Editing an antibody Fv against the molecular chaperone Tir

The target is a bacterial protein, the molecular chaperone Tir, or possibly one domain of it. The site is a mixed surface of strands, loops and helix, where hydrophobic side chains lie among polar and charged ones. The binder is an antibody Fv.

Target sequence: MAINQTLITQKEVQVCIQIKDLLLDLGIGFTPTDRPDLVIVTEPETNIPITLDAEETVVCLRVQVCREREDKAFYQKLLQANAQIAHGHFQIEQGQVILADNLETENLDANELEASIASLVTALVRNADWLE

Starting binder: VH: QVQLVQSGAEVRKPGASVKVSCKASGDSNSIDAISWVRQAPGQGLEWMGSIVIYLNAPAYAQKFQGRVTITADESTSTAYMELSSLRSEDTAIYYCARLPILKNAFDSWGKGTLVTVSS VL: DIQMTQSPSTLSASIGDRVTITCRASEGVKTNVAWYQQKPGKAPKLLIYKASKLQSGAPSRFSGSGSGTDFTLTISSLQPDDFATYYCQQFRGNTLTFGGGTKLEIK

Predicted starting complex, target first:
């Protein structure tokens, strides 16, 4: 019997509801998706789309930035940028540069969510010239 | 560099719909949007909407809300714009353009698709 | 929606002139303004982004300035290739709007 893969658990849906409530408290708009555990926040000053992916114990904030460049200077810039990021980091996944932050859902508050969003936006803006 | 290849010219009668395609090729960042901008004869530029392809996340200009549908096929890097309930004032050149979010500006444009709406 | 009021709508100038075109946003847009050049029968071409950054391949006689609500595009010494229509653009708050355009004509 093939396992019918349910992509989303009820716990993840509840975490996503928690996240939506925090975004509303912050006055931050979001776009729902076909997945009940995933929303998109489009930062209004920059229009940067950030996915907020609710897992059972963690919320993954992610921006899929660009393709990896297999070049020493590019990797050095990513590492140097990471040293200056307050919350989150650049990482490489399957040939893509991802900017990500993970927040534990236990006792997550609006300040932590806002700080994470702001940190990711700042990191992208600060490094835009060479990420392009 | 990014190349944007649009589908060919279309002629339609009032009340019909039209669907224009835009295939992106070359080096493109996932965060970038593909936008649709139209220009009626002798007129200025008018943004219709955008989509971030990998997120399938469209945004629409208020004027076109309800009449335009923007979709994407990530596997072919192609965006589509469908405009319904066509009127003669919809006669225009329809451009797709790449919007690198980190620039907030259109740095690559398709050649445009002429859509003519006539009785 | 944020409106972009562009002026003048038509400008006559001579080769060698310094030309200034302005845009005013109905709300603050920080530096989120771009400028385009369009020649008849062609797609627009990006000149300036983020109010003051010159696009790669654009001539250095083009410059942009401003922040908040008031923005300018300047051509330091007008060349024959510069007779075209110019548009400003903002993209903030998930809405994108263009100015009405400035047609730059030879005097």
């Amino acid at each position: 019997m093939a396992i019918n893969q349910t992509l989303i658990t009820q716990k993840e849906v509840q975490v996503c509801i928690q996240i939506k409530d925090l975004l509303l408290d912050l006055g931050i708009g979001f776009t729902p998706t076909d997945r009940p555990d995933l929303v998109i926040v489009t930062e209004p000053e920059t229009n940067i789309p950030i996915t907020l992916d609710a897992e059972e114990t963690v919320v993954c904030l992610r921006v899929q930035v660009c393709r990896e460049r297999e070049d020493k200077a590019f990797y050095q810039k990513l590492l140097q940028a990471n040293a200056q990021i307050a919350h989150g980091h650049f990482q490489i996944e399957q040939g893509q540069v991802i900017l990500a932050d993970n927040l534990e859902t236990e006792n997550l508050d609006a300040n932590e969510l806002e700080a994470s969003i702001a940190s990711l936006v700042t990191a992208l803006v600060r490094n835009a010239d060479w990420l392009e | 560099q990014v190349q944007l290849v649009q589908s060919g010219a279309e002629v339609r009668k009032p009340g019909a719909s039209v669907k224009v395609s835009c295939k992106a090729s070359g080096d493109s960042n996932s965060i970038d949007a593909i936008s649709w901008v139209r220009q009626a004869p002798g007129q200025g530029l008018e943004w219709m909407g955008s989509i971030v392809i990998y997120l399938n996340a469209p945004a629409y200009a208020q004027k076109f809300q309800g009449r335009v549908t923007i979709t994407a096929d990530e596997s072919t890097s192609t965006a589509y714009m469908e405009l319904s309930s066509l009127r003669s004032e919809d006669t225009a050149i329809y451009y797709c353009a790449r919007l690198p979010i980190l620039k907030n500006a259109f740095d690559s444009w398709g050649k445009g698709t002429l859509v003519t709406v006539s009785s | 929606d944020i409106q972009m009021t562009q002026s003048p709508s038509t400008l006559s100038a001579s080769i060698g002139d310094r030309v200034t075109i302005t845009c005013r946003a109905s709300e603050g847009v920080k530096t989120n303004v771009a400028w385009y050049q369009q020649k008849p029968g062609k797609a627009p071409k990006l000149l300036i982004y983020k109010a003051s950054k010159l696009q790669s391949g654009a001539p250095s006689r083009f410059s942009g300035s401003g922040s908040g609500t008031d923005f300018t595009l300047t051509i330091s010494s007008l060349q024959p290739d510069d007779f075209a229509t110019y548009y400003c653009q903002q993209f903030r708050g998930n809405t994108l709007t263009f100015g009405g355009g400035t047609k730059l004509e030879i005097k």

Binder residues are labelled VH or VL, and numbering runs sequentially along each chain. All structures and binding outcomes here are computed, and none has been measured.

In the starting model, the VH loops reach the target around Ile48, Pro49 and Gln64, and near its C-terminus, while the VL loops gather mostly around target Glu45 and Asn47. Each design makes one edit to the template, meaning the best design so far.

Design 1. The edit is VH Ile31 to Phe, in CDR-H1, where the isoleucine only grazes target Gln64 and Val65. Against the template, this variant loses on predicted affinity and is set aside. The phenylalanine rests on Gln64, but VH Leu55 comes off target Pro49 and VH Lys103 off target Glu132. Making room for the ring probably shifts the other loops.

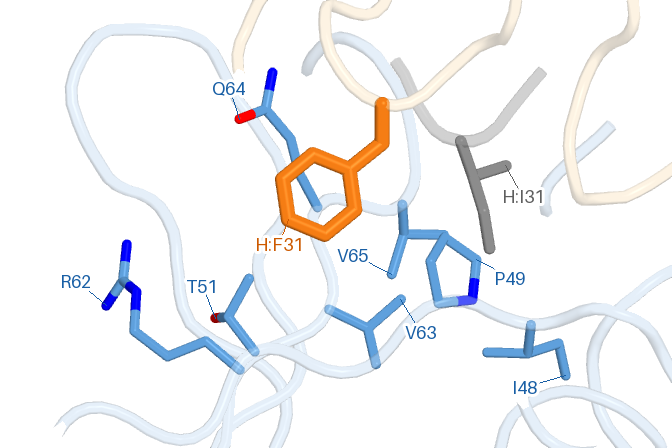
VH Ile31 to Phe near target Pro49, Gln64 and Val65, with the old side chain in gray, the new one in orange and target residues in blue. These views use one predicted model apiece and draw its polar contacts as dashes; the description keeps to bonds found in a majority of the models.

Design 2. VH Leu102 to Ala changes a CDR-H3 residue that lies against target Leu124, Ala128, Leu131 and Glu132. All told, the variant is predicted to bind much more weakly, so the leucine stays. The complex cannot be modelled reliably, leaving no new contacts to inspect. My reading is that a methyl group is too small to cover this largely hydrophobic patch.

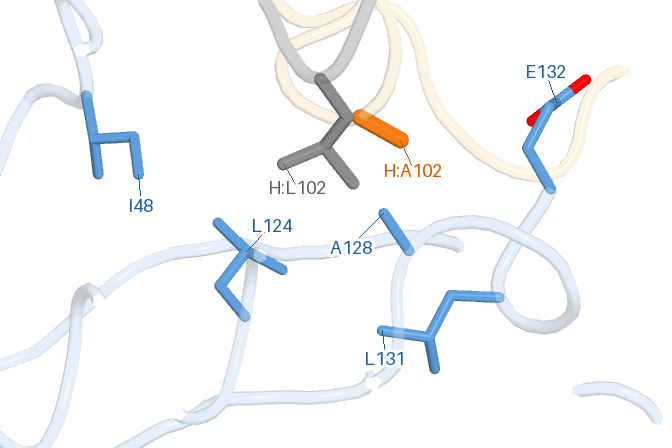
VH Leu102 to Ala, with target Ile48, Leu124, Ala128, Leu131 and Glu132.

Design 3. VH Leu55 to His is in CDR-H2, where the leucine sits on the target strand residues Ile40, Pro49 and Thr51. With histidine present, the binder's hold is expected to loosen sharply, and the template is unchanged. No trustworthy binding arrangement emerges. A polar imidazole is plausibly costly to bury on a surface that suits an aliphatic side chain.

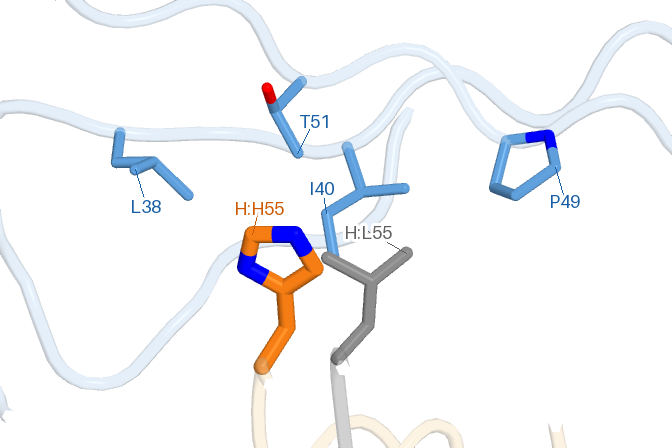
VH Leu55 to His, with target Leu38, Ile40, Pro49 and Thr51.

Design 4. VH Asn29 to Met replaces a CDR-H1 residue in contact with target Cys66. The result is likely a poorer binder than the template and is not kept. The methionine finds no lasting partner on the target, so the edit seems to give up a contact for nothing in return.

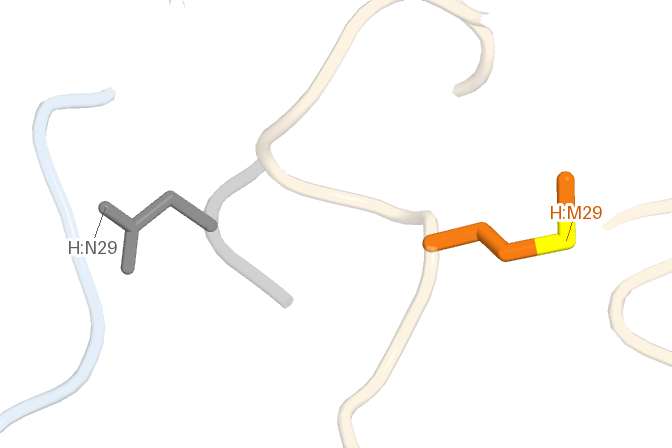
VH Asn29 to Met, with the old binder superposed on the new pose and no target residue near enough to draw.

Design 5. VL Phe91 to Lys is in CDR-L3, where the phenylalanine leans on target Asn47 and hydrogen bonds to it through its own backbone. In silico, affinity declines relative to the template, and the edit is dropped. Lysine keeps the backbone bond but not the packing. Around Asn47, VH Asn104 gains a contact and VL Gly93 a backbone hydrogen bond, while VL Asn94 loses its bond. The salt bridge from VL Arg92 to target Glu45 also goes. The new contacts apparently do not make up for these losses.

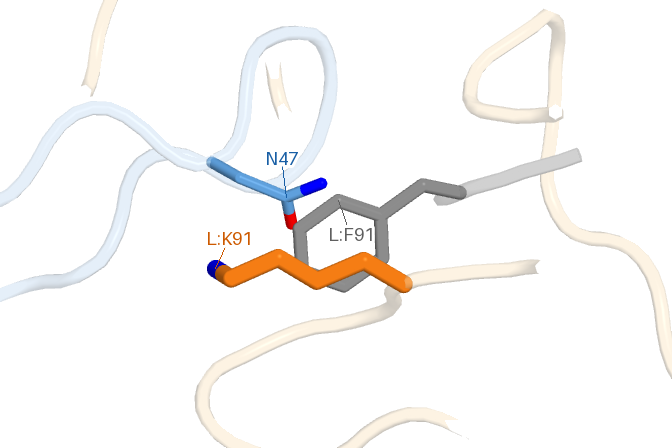
VL Phe91 to Lys beside target Asn47.

Design 6. VH Tyr54 to Ser alters a CDR-H2 residue that rests against target Gln64. The edit seems to hurt predicted binding badly and is discarded. Serine hardly reaches Gln64, and VH Lys103 loses target Glu132. The broad face of the ring probably offers a contact that a short side chain cannot.

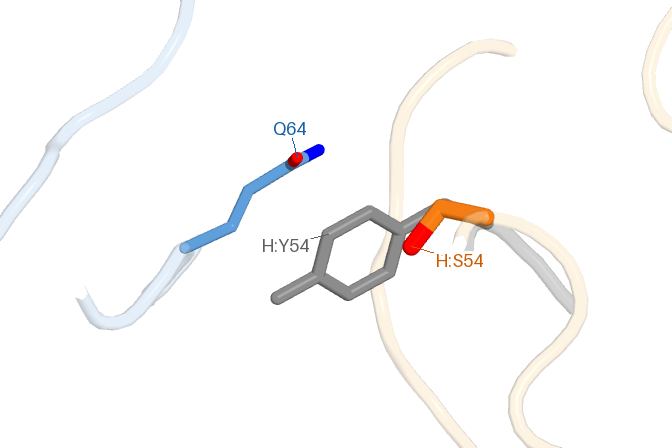
VH Tyr54 to Ser beside target Gln64.

Design 7. VH Tyr54 to Thr replaces the same ring on target Gln64 with a beta-branched side chain. Against the template, the variant loses heavily on computed affinity, so tyrosine remains. Threonine only brushes Gln64, while VH Leu55 parts from target Pro49 and VH Lys103 from target Glu132. As with serine, a hydroxyl appears to be no substitute for the ring.

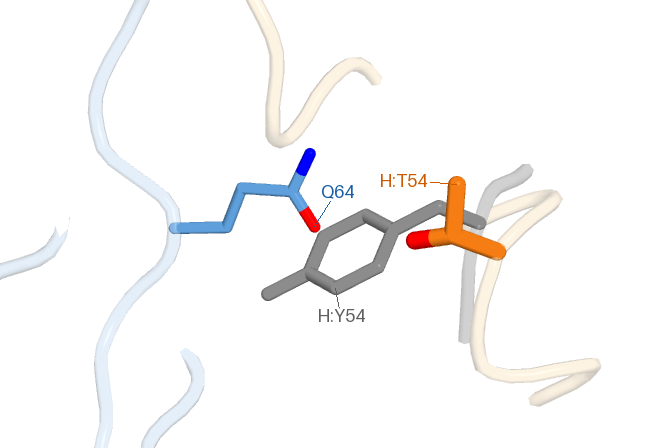
VH Tyr54 to Thr beside target Gln64.

Design 8. VH Lys103 to Asn is in CDR-H3, where the lysine lies along target Glu132. All told, the variant is modelled as binding far more weakly and is not carried forward. Its placement on the target is too uncertain to read. Asparagine is shorter and uncharged, and either difference could matter beside a glutamate, although the template shows packing here and no salt bridge.

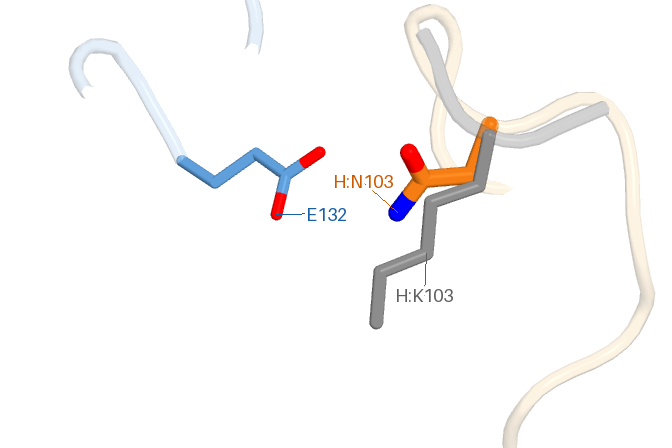
VH Lys103 to Asn beside target Glu132.

Design 9. VH Ile101 to Phe changes a CDR-H3 residue that touches target Ile48. With phenylalanine present, the binder's hold is predicted to tighten, and this design becomes the template. The ring spreads across target Asn47, Ile48 and Pro49. CDR-H1 gains hydrogen bonds too: VH Asn29 and VH Ile31 pair backbone to backbone with target Arg67 and Val65 respectively, and VH Ser30 bonds to target Glu132. I infer that the larger, flat side chain covers this strand more fully and may help seat the neighbouring loop.

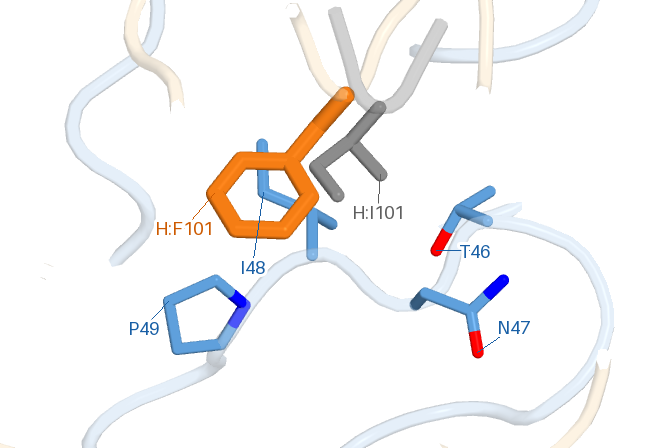
VH Ile101 to Phe, with target Thr46, Asn47, Ile48 and Pro49.

Design 10. VH Tyr54 to Phe removes the hydroxyl from the ring that meets target Gln64. This is likely a better binder than the template, by the model's estimate, and takes its place, carrying VH Phe101 along. The new ring still lies on Gln64, so the contacts do not explain the gain. Taken with serine and threonine, the result suggests that the ring is the useful part, and it may be cheaper to bury without its hydroxyl.

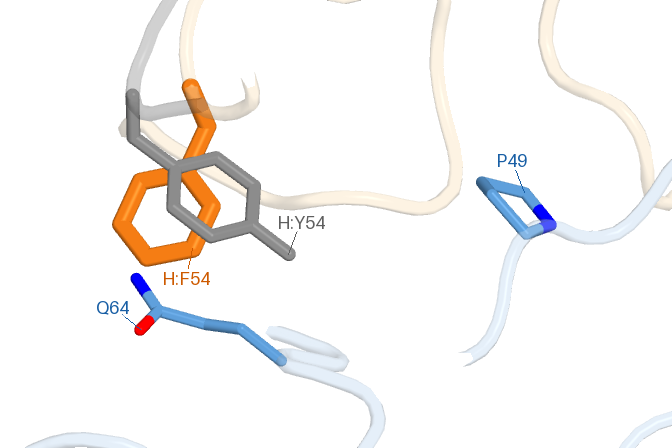
VH Tyr54 to Phe, with target Pro49 and Gln64.

Design 11. VH Ile31 to Phe is now made on the updated template, where the isoleucine sits against target Val65. In silico, affinity falls relative to the template, and isoleucine is retained. The ring reaches target Pro49, Thr51, Val63 and Gln64, while VH Asn29 touches Gln64 and hydrogen bonds to the target backbone there and at Val65. However, VH Phe54 loses Gln64, VH Leu55 loses Pro49 and VH Phe101 loses target Asn47. The added ring seems to compete for surface that its neighbours already use well.

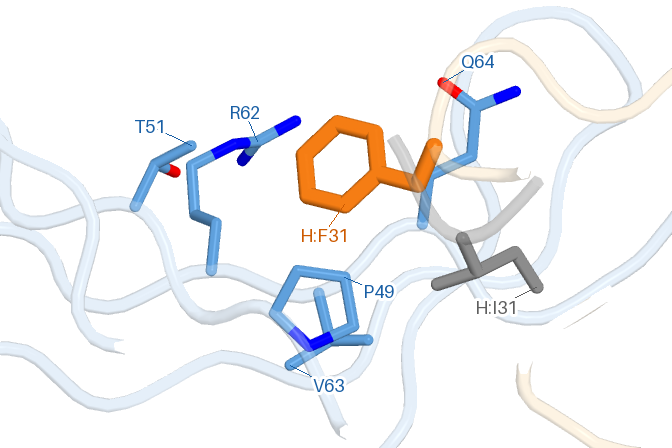
VH Ile31 to Phe, with the old binder superposed on the new pose, near target Pro49, Thr51, Val63 and Gln64.

Design 12. VH Val52 to Ile adds a carbon to a CDR-H2 residue in glancing contact with target Pro49. The edit appears to hurt modelled binding and is left out. Isoleucine settles onto Pro49 and VL Arg92 gains contact with target Glu45, but VH Leu55 leaves Pro49 and VH Phe101 leaves target Ile48. This looks like crowding, with a new contact displacing more useful ones.

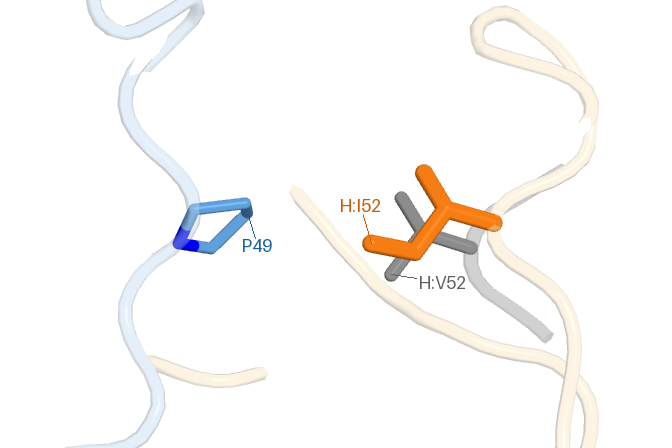
VH Val52 to Ile beside target Pro49.

Design 13. VH Ser28 to Leu changes a CDR-H1 residue that has no consistent contact with the target. Against the template, the variant loses by a wide margin on predicted affinity, so serine stays. Leucine does not engage the target either, but at target Gln64, VH Ser30 gains a contact and VH Phe54 loses one. The contacts hardly account for so large a drop, and an indirect effect on loop shape is one possibility.

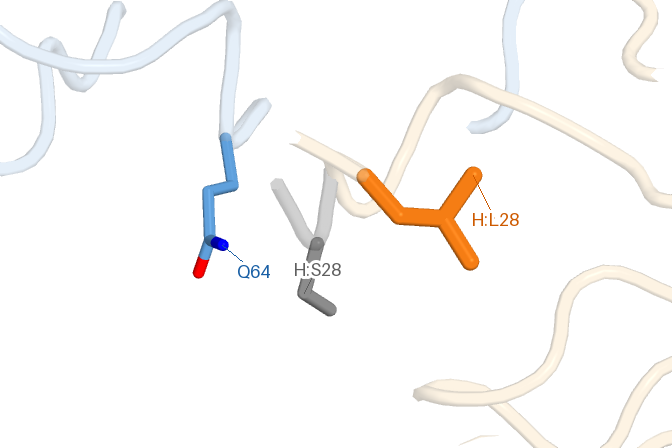
VH Ser28 to Leu, shown with target Gln64.

Design 14. VH Phe101 to His exchanges the ring that spans target Asn47, Ile48 and Pro49. All told, the variant is expected to bind much more weakly, and phenylalanine is kept. Histidine holds only Pro49, and VH Ile31 loses target Val65, though VL Tyr49 gains a hydrogen bond to target Glu132. Since isoleucine also trails phenylalanine here, the position seems to reward breadth and hydrophobicity together.

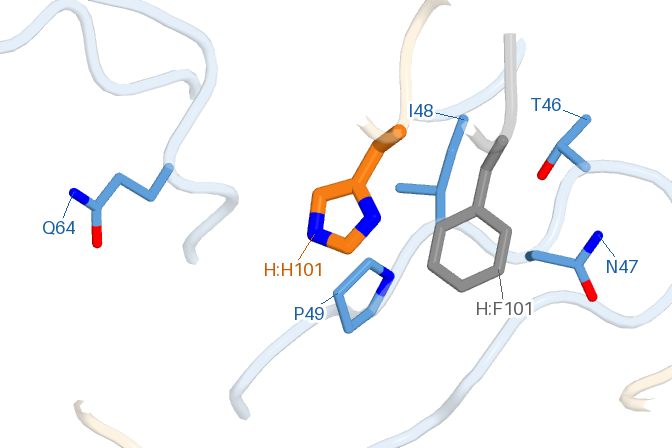
VH Phe101 to His, with target Asn47, Ile48, Pro49 and Gln64.

Design 15. VH Asn29 to Tyr changes a CDR-H1 residue that, in the current template, has no persistent partner on the target. With tyrosine present, the binder's hold is predicted to loosen, and the template stands. The tyrosine lies against target Arg67 and Arg69 and forms a backbone-to-backbone hydrogen bond with Arg67, so the contacts leave the decline unexplained. As methionine also fares worse here, the loop may prefer a small polar residue.

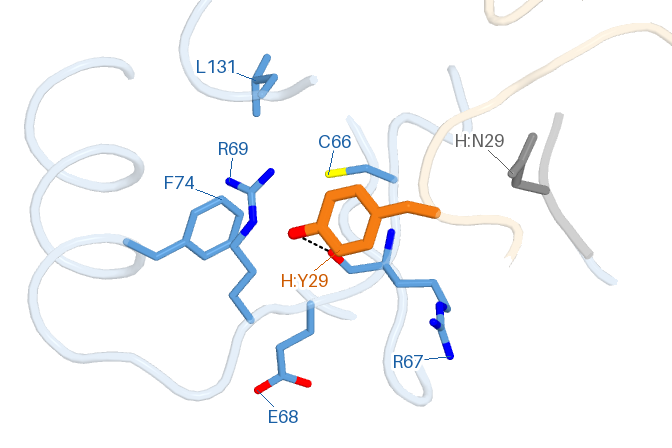
VH Asn29 to Tyr, with the old binder superposed on the new pose, near target Cys66, Arg67, Glu68 and Arg69.

The best overall is design 10, which combines VH Ile101 to Phe with VH Tyr54 to Phe. It is predicted to bind better than the starting Fv, and its interface is modelled with moderate confidence.

Final binder: VH: QVQLVQSGAEVRKPGASVKVSCKASGDSNSIDAISWVRQAPGQGLEWMGSIVIFLNAPAYAQKFQGRVTITADESTSTAYMELSSLRSEDTAIYYCARLPFLKNAFDSWGKGTLVTVSS VL: DIQMTQSPSTLSASIGDRVTITCRASEGVKTNVAWYQQKPGKAPKLLIYKASKLQSGAPSRFSGSGSGTDFTLTISSLQPDDFATYYCQQFRGNTLTFGGGTKLEIK

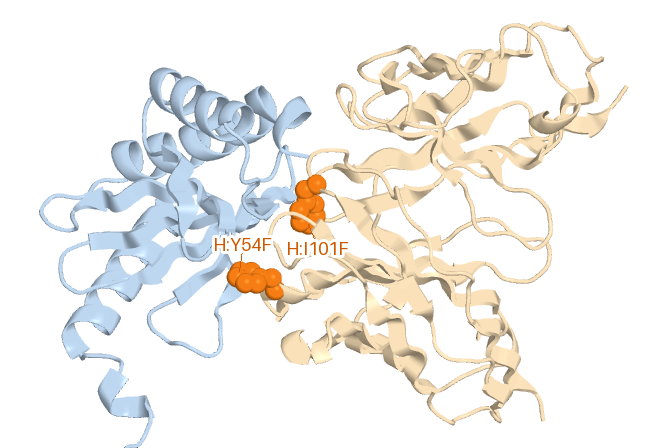
The whole final complex, with the target in pale blue, the binder in pale orange and the side chains that differ from the start as orange spheres.

Against this target, the predictions favor nonpolar rings at VH 101, across target Asn47 to Pro49, and at VH 54, against target Gln64, with phenylalanine the best of those tried at both. They favor keeping hydrophobic VH Leu55 on target Ile40, Pro49 and Thr51, VH Leu102 on target Ala128, the long, basic VH Lys103 beside target Glu132, and aromatic VL Phe91 on target Asn47. The final model also has salt bridges from VH Asp27 to target Arg67 and from VL Lys30 to target Glu45, and a backbone hydrogen bond from VL Gly93 to target Pro44, though no edit tests these.

The predictions argue against smaller or more polar replacements at the main packing positions. They also argue against extra bulk at VH 28, 29, 31 and 52, where the larger side chains tried all lower modelled affinity, even when they touch more of the target.